A binder to this site on RimP, a ribosome maturation factor from a Flavobacteriales bacterium, faces two kinds of chemistry at once. Helices present charged and polar groups, which need partners if they are to give up water, while aromatic rings and a leucine-rich loop offer nonpolar surface to bury.

Target sequence: MPPLLLSILMLNKETLIQLVGDYICENESIFLVYLNISKSNQIEILIDSFDGINIKNCISLSRYIESFLDRDVCDFSLQVASAGLSEPFKVFKQYKKNIGKCVNVFLKTGQELIGKMIDAEEGKGIILETSANKKEGKKKIKIIEQQSLSFDKIDKTKIVISF

Starting nanobody (VHH): QVQLQESGGGVVGPGGSLRLACAFSGRPISRFMMAWFRQTPGEERDFVAAILRGTGFTSYGDFVEGRFTITRDNAKNTVNLQMNFLKPEDTADYYCAAYEFNPDGDSSLYWGQGTQVTVSS

This is the structural model for those sequences.
């Protein structure tokens, strides 16, 4: 890699986002979940995929980004990993990926709701389907309710991992 | 076989404009990050502008100061550099470059032969 090419891209968050986007264009199912660069040039990138993510995707993206950088010009560390299942959703595409699945929604009020997320709309919110059993005499009746939850009322959302 | 041919250089007065073109052949230009560099005698090549292959994100050298615009035409297999408000210090040989990343092997960097831009009072 000629030194001149390696000096053309400033090492900052905007440039890194563009490099990730440039890589992702050829891998339609992959999307960026998280990107950060610290004051000491410690770079953390999390990706996910609608089709499932594997270590080869992370390695290939890491190599792509490094091909534009030179450790002889600046110090950096680069970690590219898949988003964890136990972590809260960070981007709308994680909501979209998980439509039809059970989620745990933590509201800003402190209330916790568990249900099936049946729809999600970017910039607006989700539709959560909950169920409860109600006694009517000696019978149990399953009550299914749907509620719209706007994103501005949601603190965090996690996938429910069941056995 | 990949080939790059620059054109559009010439002599212009201060404040003038030139449009450089780079004809790319052998393979689709959309597979490459395209860039322009410039060089004055006795100096290393200096970065002018780049355009990423996928997103079309552009980056410019600090000295450009908003005066130049890189564009790519995938249908014509060309990349262009529109240079406005030219200054005497923009006088240089301008080179087109193409970069192809290969995750499974050696990446490749290709250079054109250059086109001269002279800005004289």
């Amino acid at each position: 890699m000629p030194p001149l090419l390696l000096s053309i891209l400033m090492l900052n968050k905007e440039t890194l986002i563009q490099l990730v986007g440039d890589y992702i264009c050829e891998n339609e199912s992959i999307f960026l979940v998280y990107l950060n660069i610290s004051k000491s040039n410690q770079i953390e990138i999390l990706i996910d995929s609608f089709d499932g993510i594997n270590i080869k995707n992370c390695i290939s993206l890491s190599r792509y980004i490094e091909s534009f950088l030179d450790r002889d010009v600046c110090d950096f560390s680069l970690q590219v990993a898949s988003a964890g299942l136990s972590e809260p959703f960070k981007v709308f595409k994680q909501y979209k990926k998980n439509i039809g699945k059970c989620v745990n929604v933590f509201l800003k009020t402190g209330q916790e709701l568990i249900g099936k997320m049946i729809d999600a709309e970017e910039g607006k919110g989700i539709i959560l389907e909950t169920s409860a059993n109600k006694k009517e005499g000696k019978k149990k009746i399953k009550i299914i309710e749907q509620q719209s939850l706007s994103f501005d009322k949601i603190d965090k959302t996690k996938i429910v991992i069941s056995f | 076989q990949v080939q790059l041919q620059e054109s559009g250089g010439g002599v212009v007065g201060p404040g003038g404009s030139l449009r450089l073109a780079c004809a790319f052949s052998g393979r689709p230009i959309s597979r490459f990050m395209m860039a322009w560099f410039r060089q004055t005698p006795g100096e290393e090549r200096d970065f002018v502008a780049a355009i990423l292959r996928g997103t079309g994100f552009t980056s410019y050298g600090d000295f450009v100061e908003g005066r130049f615009t890189i564009t790519r035409d995938n249908a014509k297999n060309t990349v262009n550099l529109q240079m406005n408000f030219l200054k005497p210090e923009d006088t240089a040989d301008y080179y087109c470059a193409a970069y192809e990343f290969n995750p499974d092997g050696d990446s490749s960097l290709y250079w054109g032969q250059g086109t001269q831009v002279t800005v004289s009072s």

All structures and binding effects here are computed, and none has been tested by experiment. Numbering is sequential along each chain. Every replacement is made in the binder, starting from the best design so far, called the template.

Initially, the binder's CDR2 loop meets the target helix bearing Asp22, its CDR3 loop lies against target residues from Arg63 to Phe68, and its framework touches the target's N-terminal loop.

## Variant 1: position 53

Arg53→Lys alters a CDR2 residue that forms salt bridges with target Asp22 and Glu26 and a backbone hydrogen bond to Asp22. The variant ranks about the same, and the template stays. Lysine retains only the Glu26 bridge, while binder Arg31 loses its own, suggesting that the full charged network is dispensable.

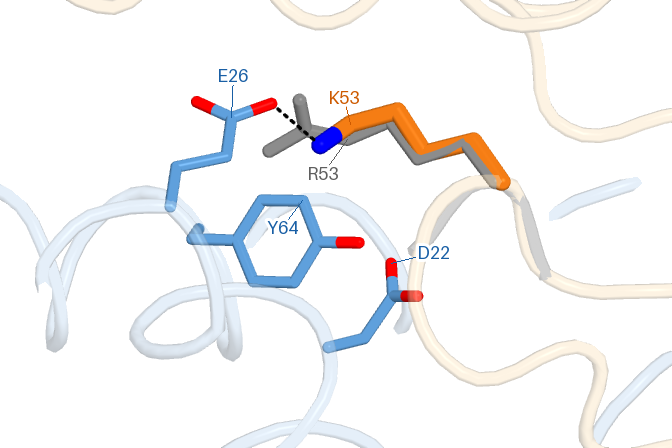
Arg53→Lys beside target Asp22, Glu26 and Tyr64, with the old side chain gray, the new one orange and target residues blue. The close-ups each come from a single predicted structure, whose polar contacts are dashed; the description keeps to bonds found in a majority of the models.

## Variant 2: positions 31 and 54

Arg31→Lys in CDR1 accompanies Gly54→Ala in CDR2. The arginine pairs with target Glu26, and the glycine backbone hydrogen-bonds to target Asp22. The modelled interface improves, making this the template.

Lys31 has no steady contact, but Ala54 keeps the backbone bond and packs against Asp22, to which binder Thr55 gains a hydrogen bond. The added methyl may seat the loop better, although neither replacement is tested alone.

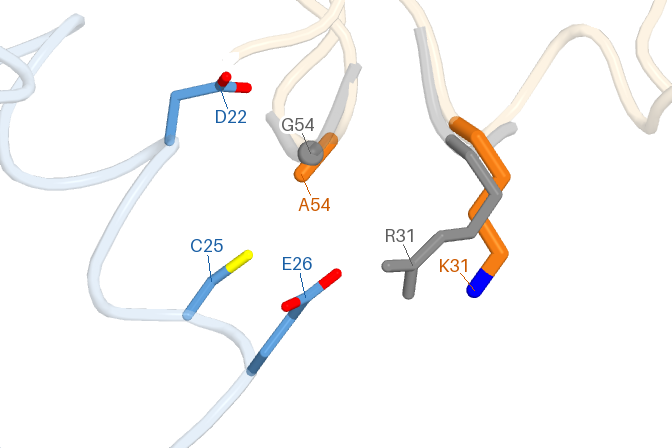
Gly54→Ala and Arg31→Lys with target Asp22, Cys25 and Glu26.

## Variant 3: positions 33 and 101

Met33→Tyr changes a CDR1 contact with target Phe68, while Phe101→Ile removes a CDR3 ring lying against target Tyr23, Arg63, Tyr64 and Ser67. The pair ranks far worse and is dropped. No reliable binding pose emerges, so crowding by tyrosine and lost aromatic packing are only possible explanations.

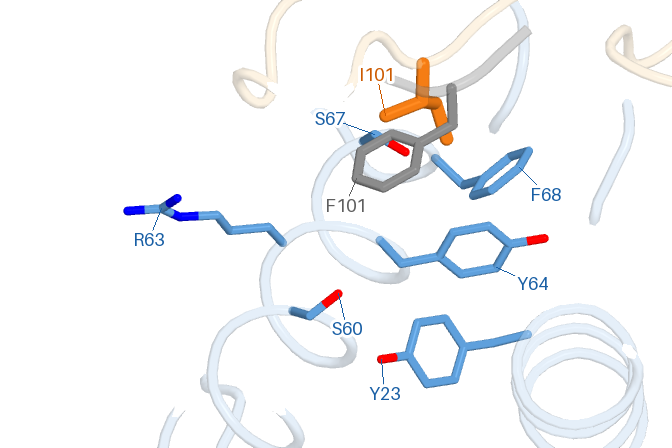
Phe101→Ile among target Tyr23, Arg63, Tyr64 and Ser67.

## Variant 4: position 33

Met33→Pro replaces the same methionine against target Phe68. It scores above the template and is carried forward. Proline preserves that contact, while binder Leu52 now reaches Phe68 and Ala54 reaches target Cys25. Binder Thr55 trades a hydrogen bond to target Asp22 for one to Gln18. A compact, rigid residue may let CDR2 settle closer.

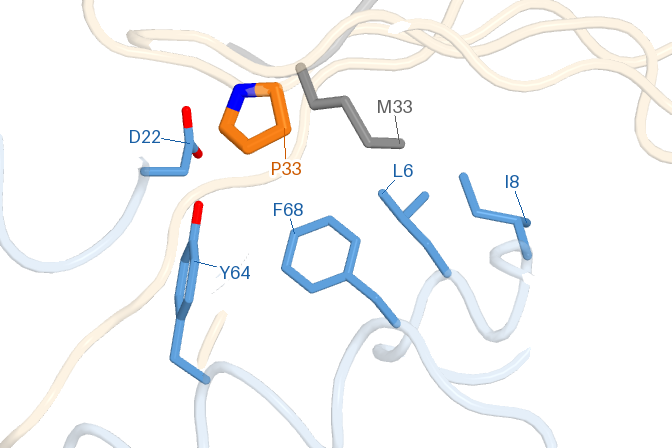
Met33→Pro near target Leu6, Ile8 and Phe68.

## Variant 5: positions 54, 101 and 102

Ala54→Glu, Phe101→Leu and Asn102→Tyr come together. On the target, the alanine touches Asp22 and Cys25, the phenylalanine contacts Tyr23, Ser60, Arg63 and Tyr64, and the asparagine grazes Arg63. The variant scores far below the template and cannot be placed confidently. Glutamate may repel Asp22, and leucine may substitute poorly for a flat ring, but the causes cannot be separated.

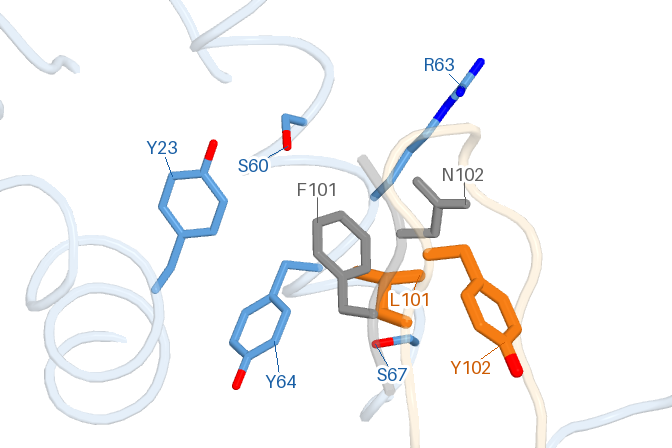
Phe101→Leu and Asn102→Tyr with target Tyr23, Ser60, Arg63 and Tyr64.

## Variant 6: positions 53 and 102

Arg53→Lys returns with Asn102→Asp in CDR3. Here the arginine engages target Asp22 through hydrogen bonds, packing and a salt bridge, while the asparagine skims target Arg63. The ranking hardly moves, so neither is kept. Lysine preserves the polar bonds, touches target Glu26 and hydrogen-bonds to Tyr64. Asp102 still only brushes Arg63, probably too lightly for its charge to help.

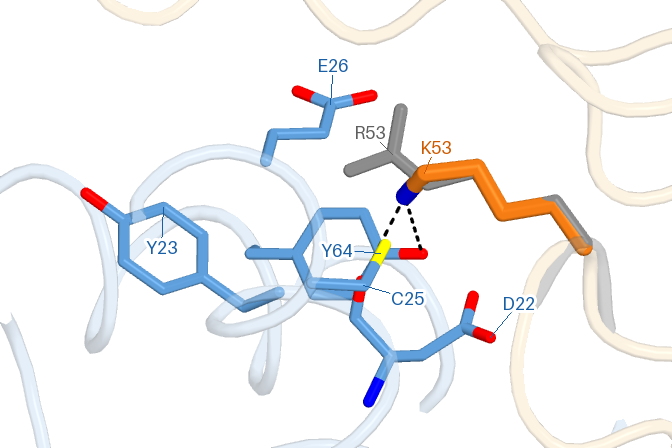
Arg53→Lys with target Asp22, Glu26 and Tyr64.

## Variant 7: positions 35, 53 and 102

Ala35→Ile, at a CDR1 position without steady target contact, joins Arg53→Lys and Asn102→Gln. As before, the arginine bonds to target Asp22 and the asparagine grazes target Arg63. This combination ranks better and becomes the template.

Ile35 reaches target Ile8. Lys53 keeps a backbone bond to Asp22 and touches target Glu26 without a salt bridge, and Gln102 has no steady partner. Binder Phe57 and Tyr99 gain contacts with target Glu14 and Leu4, respectively. Since Arg53→Lys was neutral earlier, nonpolar burial by Ile35 is a plausible contributor, though it is never isolated.

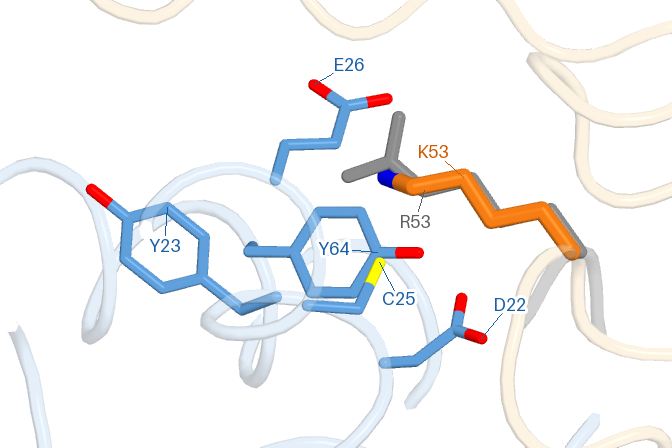
Arg53→Lys near target Asp22, Cys25 and Glu26.

## Variant 8: positions 33 and 99

Pro33→Gly and Tyr99→His alter residues that both touch target Phe68. The CDR3 tyrosine also covers target Leu4 and Leu6 and hydrogen-bonds to Ser67. The modelled interface deteriorates, and the template stands.

Gly33 loses contact, while His99 retains Ser67 and Phe68 but misses the leucines. The pose shifts, and binder Lys53 disengages. Reduced nonpolar packing and a looser backbone may both contribute.

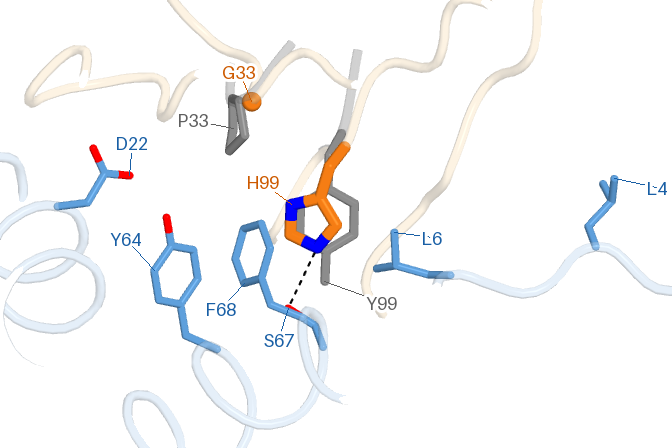
Tyr99→His and Pro33→Gly with target Leu4, Leu6, Ser67 and Phe68.

## Variant 9: positions 53 and 99

Lys53→Arg, beside target Asp22 and Glu26, is paired with Tyr99→His, at the contact with target Leu4, Leu6, Ser67 and Phe68. The result scores below the template. Arginine forms salt bridges with both acids, yet histidine again misses the leucines, and binder Leu109 loses them too. Because lysine and arginine have ranked alike, lost packing at the target's loop is the likelier cause.

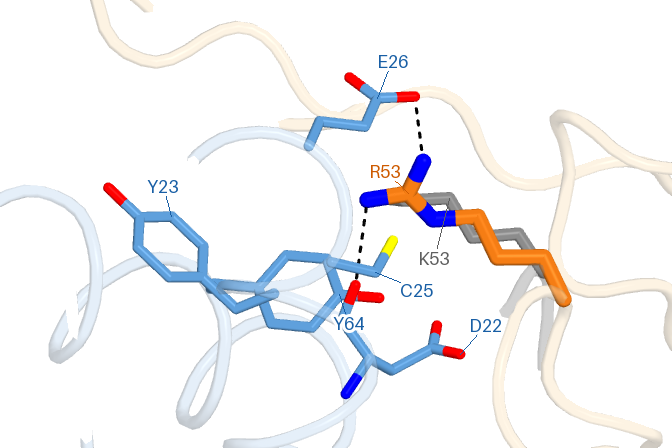
Lys53→Arg beside target Asp22 and Glu26.

## Variant 10: positions 57 and 106

Phe57→Pro replaces a CDR2 ring resting on target Glu14, Thr15 and Gln18, and Asp106→Ser changes a CDR3 residue that scarcely reaches target Met1. This variant ranks far worse and is discarded. It has no dependable pose. Proline removes the ring and a backbone hydrogen-bond donor, making it the stronger suspect.

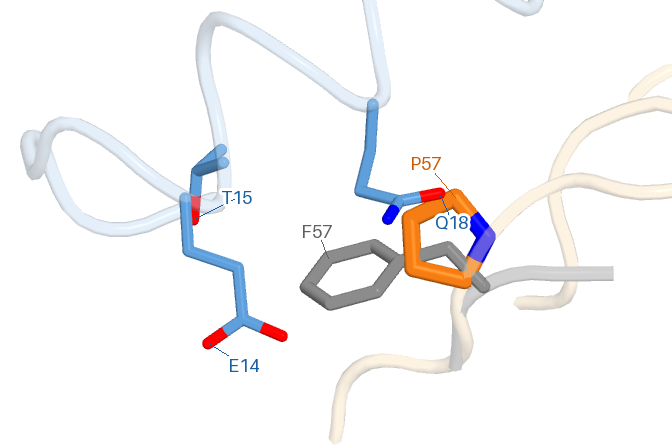
Phe57→Pro, with the variant laid onto the template's pose, beside target Glu14, Thr15 and Gln18.

## Variant 11: position 104

Asp104→Glu lengthens a CDR3 side chain that has no steady target partner. The ranking is essentially unchanged, and the template stays. Glutamate reaches target Lys56 to form a salt bridge, but the costs of shedding water and ordering flexible side chains may cancel the attraction.

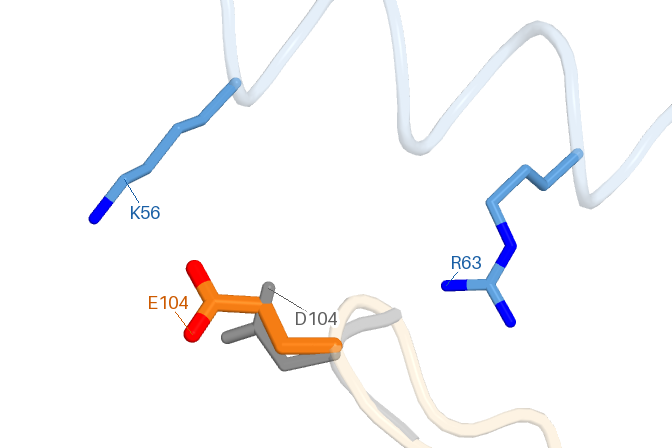
Asp104→Glu with target Lys56 and Arg63.

## Variant 12: positions 53 and 57

Lys53→Trp removes the positive charge beside target Asp22 and Glu26, while Phe57→Asn removes the ring on target Glu14, Thr15 and Gln18. The design scores far below the template, with no trustworthy pose. Tryptophan may be too bulky, or asparagine too small and polar to cover the helix.

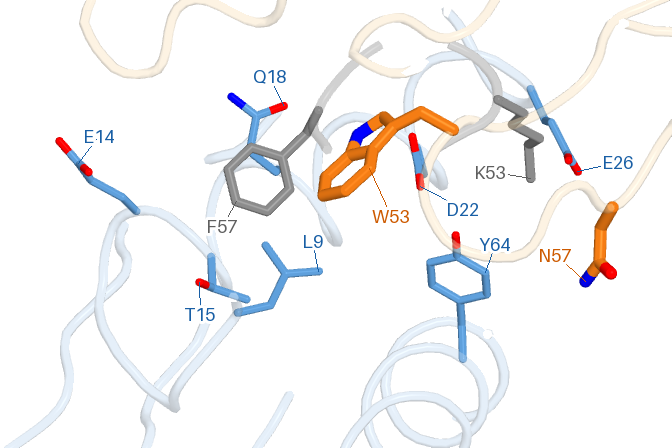
Lys53→Trp and Phe57→Asn with target Glu14, Thr15, Gln18, Asp22 and Glu26.

## Variant 13: position 53

Lys53→Arg now appears alone at the contact with target Asp22 and Glu26. It ranks about level with the template and is not retained. Arginine restores the Asp22 salt bridge and touches target Cys25, but binder Thr55 loses its backbone bond to Asp22 and Phe57 leaves target Glu14. Gains and losses seem to balance, which also points to histidine as the liability in variant 9.

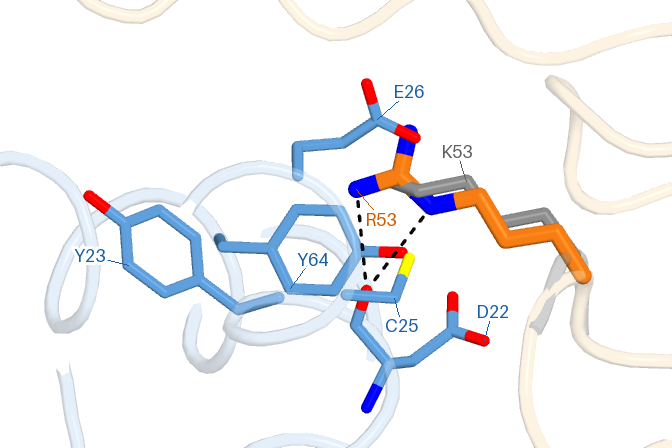
Lys53→Arg with target Asp22, Cys25 and Glu26.

## Variant 14: positions 52 and 106

Leu52→Tyr enlarges a CDR2 residue nestled among target Gln18, Leu19, Asp22 and Phe68, and Asp106→Asn neutralizes one that grazes target Met1. The pair ranks far worse and is set aside. No convincing pose is available to inspect, but tyrosine may overfill the space between the target helices.

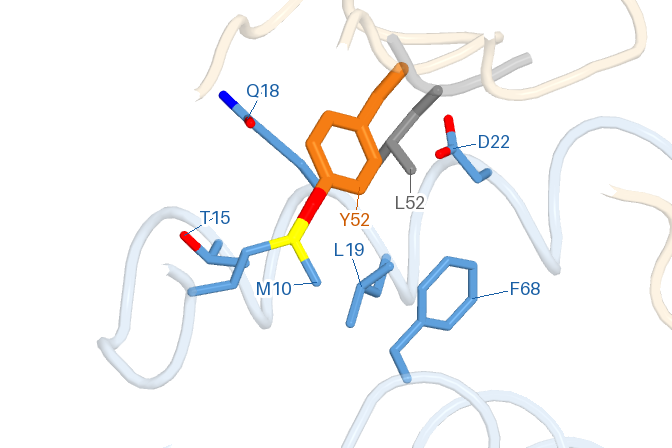
Leu52→Tyr among target Gln18, Leu19, Asp22 and Phe68.

## Variant 15: position 54

Ala54→Ser adds a hydroxyl where alanine touches target Asp22 and Cys25. The modelled interface holds steady, and the template remains. Serine keeps the backbone bond and the Cys25 contact, although packing on Asp22 and some neighboring CDR2 contacts disappear. The contacts do not explain why these losses cost so little.

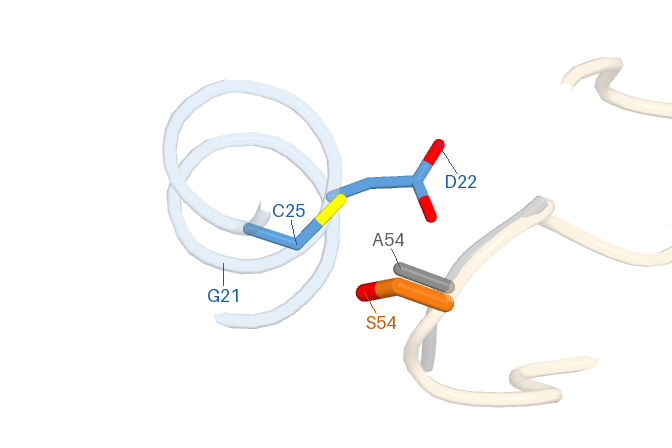
Ala54→Ser beside target Gly21, Asp22 and Cys25.

## Variant 16: positions 52, 55 and 99

Leu52→Ile, Thr55→Tyr and Tyr99→Trp are combined. On the target, the leucine contacts Gln18, Leu19, Asp22 and Phe68, the threonine lies against Gly21 and bonds to Gln18 and Asp22, and the tyrosine spans Leu4, Leu6, Ser67 and Phe68. The variant scores far below the template, and its placement is uncertain. Altered branching or larger rings could spoil the close fit, but no single replacement can be blamed.

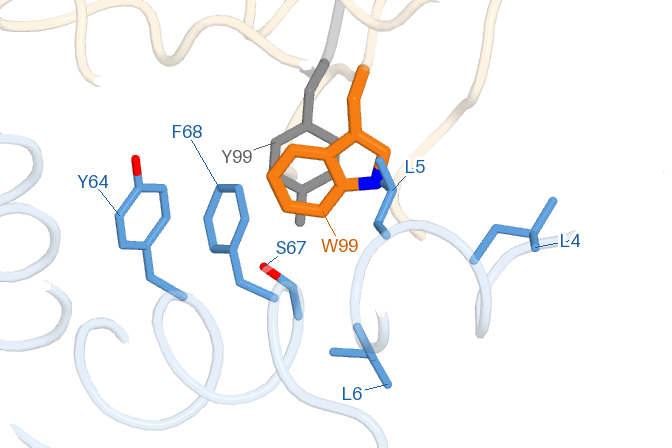
Tyr99→Trp with target Leu4, Leu6, Ser67 and Phe68.

## Variant 17: position 109

Leu109→Ile moves the branch point of a CDR3 side chain resting on target Leu4 and Leu6. It ranks about the same, leaving the template in place. Isoleucine covers the same leucines, probably serving equally well. New backbone hydrogen bonds from binder Gln102 and Gly105 to target Arg63 bring no evident advantage.

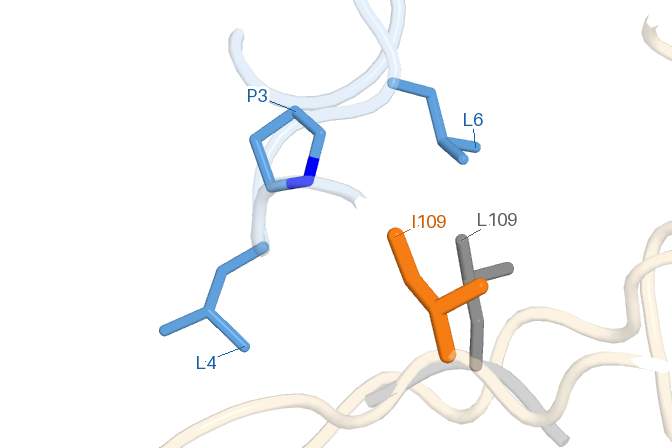
Leu109→Ile beside target Pro3, Leu4 and Leu6.

## The final design and its lessons

The best design is variant 7, which carries Arg31→Lys, Met33→Pro, Ala35→Ile, Arg53→Lys, Gly54→Ala and Asn102→Gln. It ranks far better than the start, and its interface is predicted with moderate confidence.

Final sequence: QVQLQESGGGVVGPGGSLRLACAFSGRPISKFPMIWFRQTPGEERDFVAAILKATGFTSYGDFVEGRFTITRDNAKNTVNLQMNFLKPEDTADYYCAAYEFQPDGDSSLYWGQGTQVTVSS

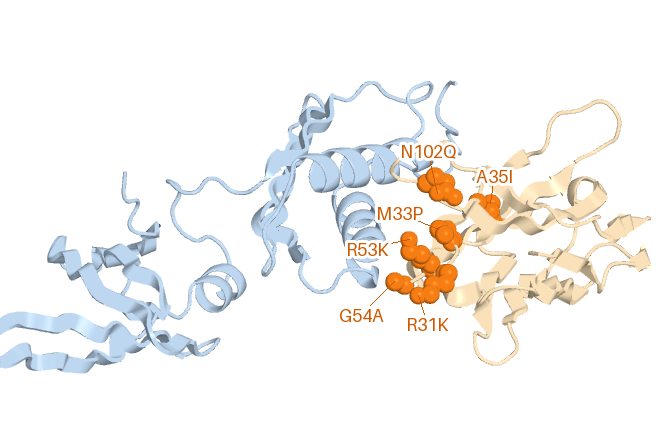
The final complex, with the target pale blue, the binder pale orange and side chains that differ from the start as orange spheres.

The predictions favor nonpolar cover for the target's N-terminal loop: binder Ile35 and Phe47 against target Ile8, and binder Tyr99 with leucine or isoleucine at 109 against target Leu4 and Leu6. Compact Pro33 in the binder suits target Phe68.

Along the helices, they favor binder Leu52 between target Leu19 and Phe68, with aromatic rings at binder positions 57 and 101. Around target Asp22, the preferred binder has lysine or arginine at 53, a small alanine or serine at 54, and hydrogen-bonding threonine at 55. Extra salt bridges offer little predicted benefit.

The models argue against histidine at binder position 99. With less certainty, because these replacements came in combinations, they also discourage removing the rings at 57 or 101, placing glycine at 33 or an acid at 54, and introducing bulkier aromatics at 33, 52, 53, 55 or 99.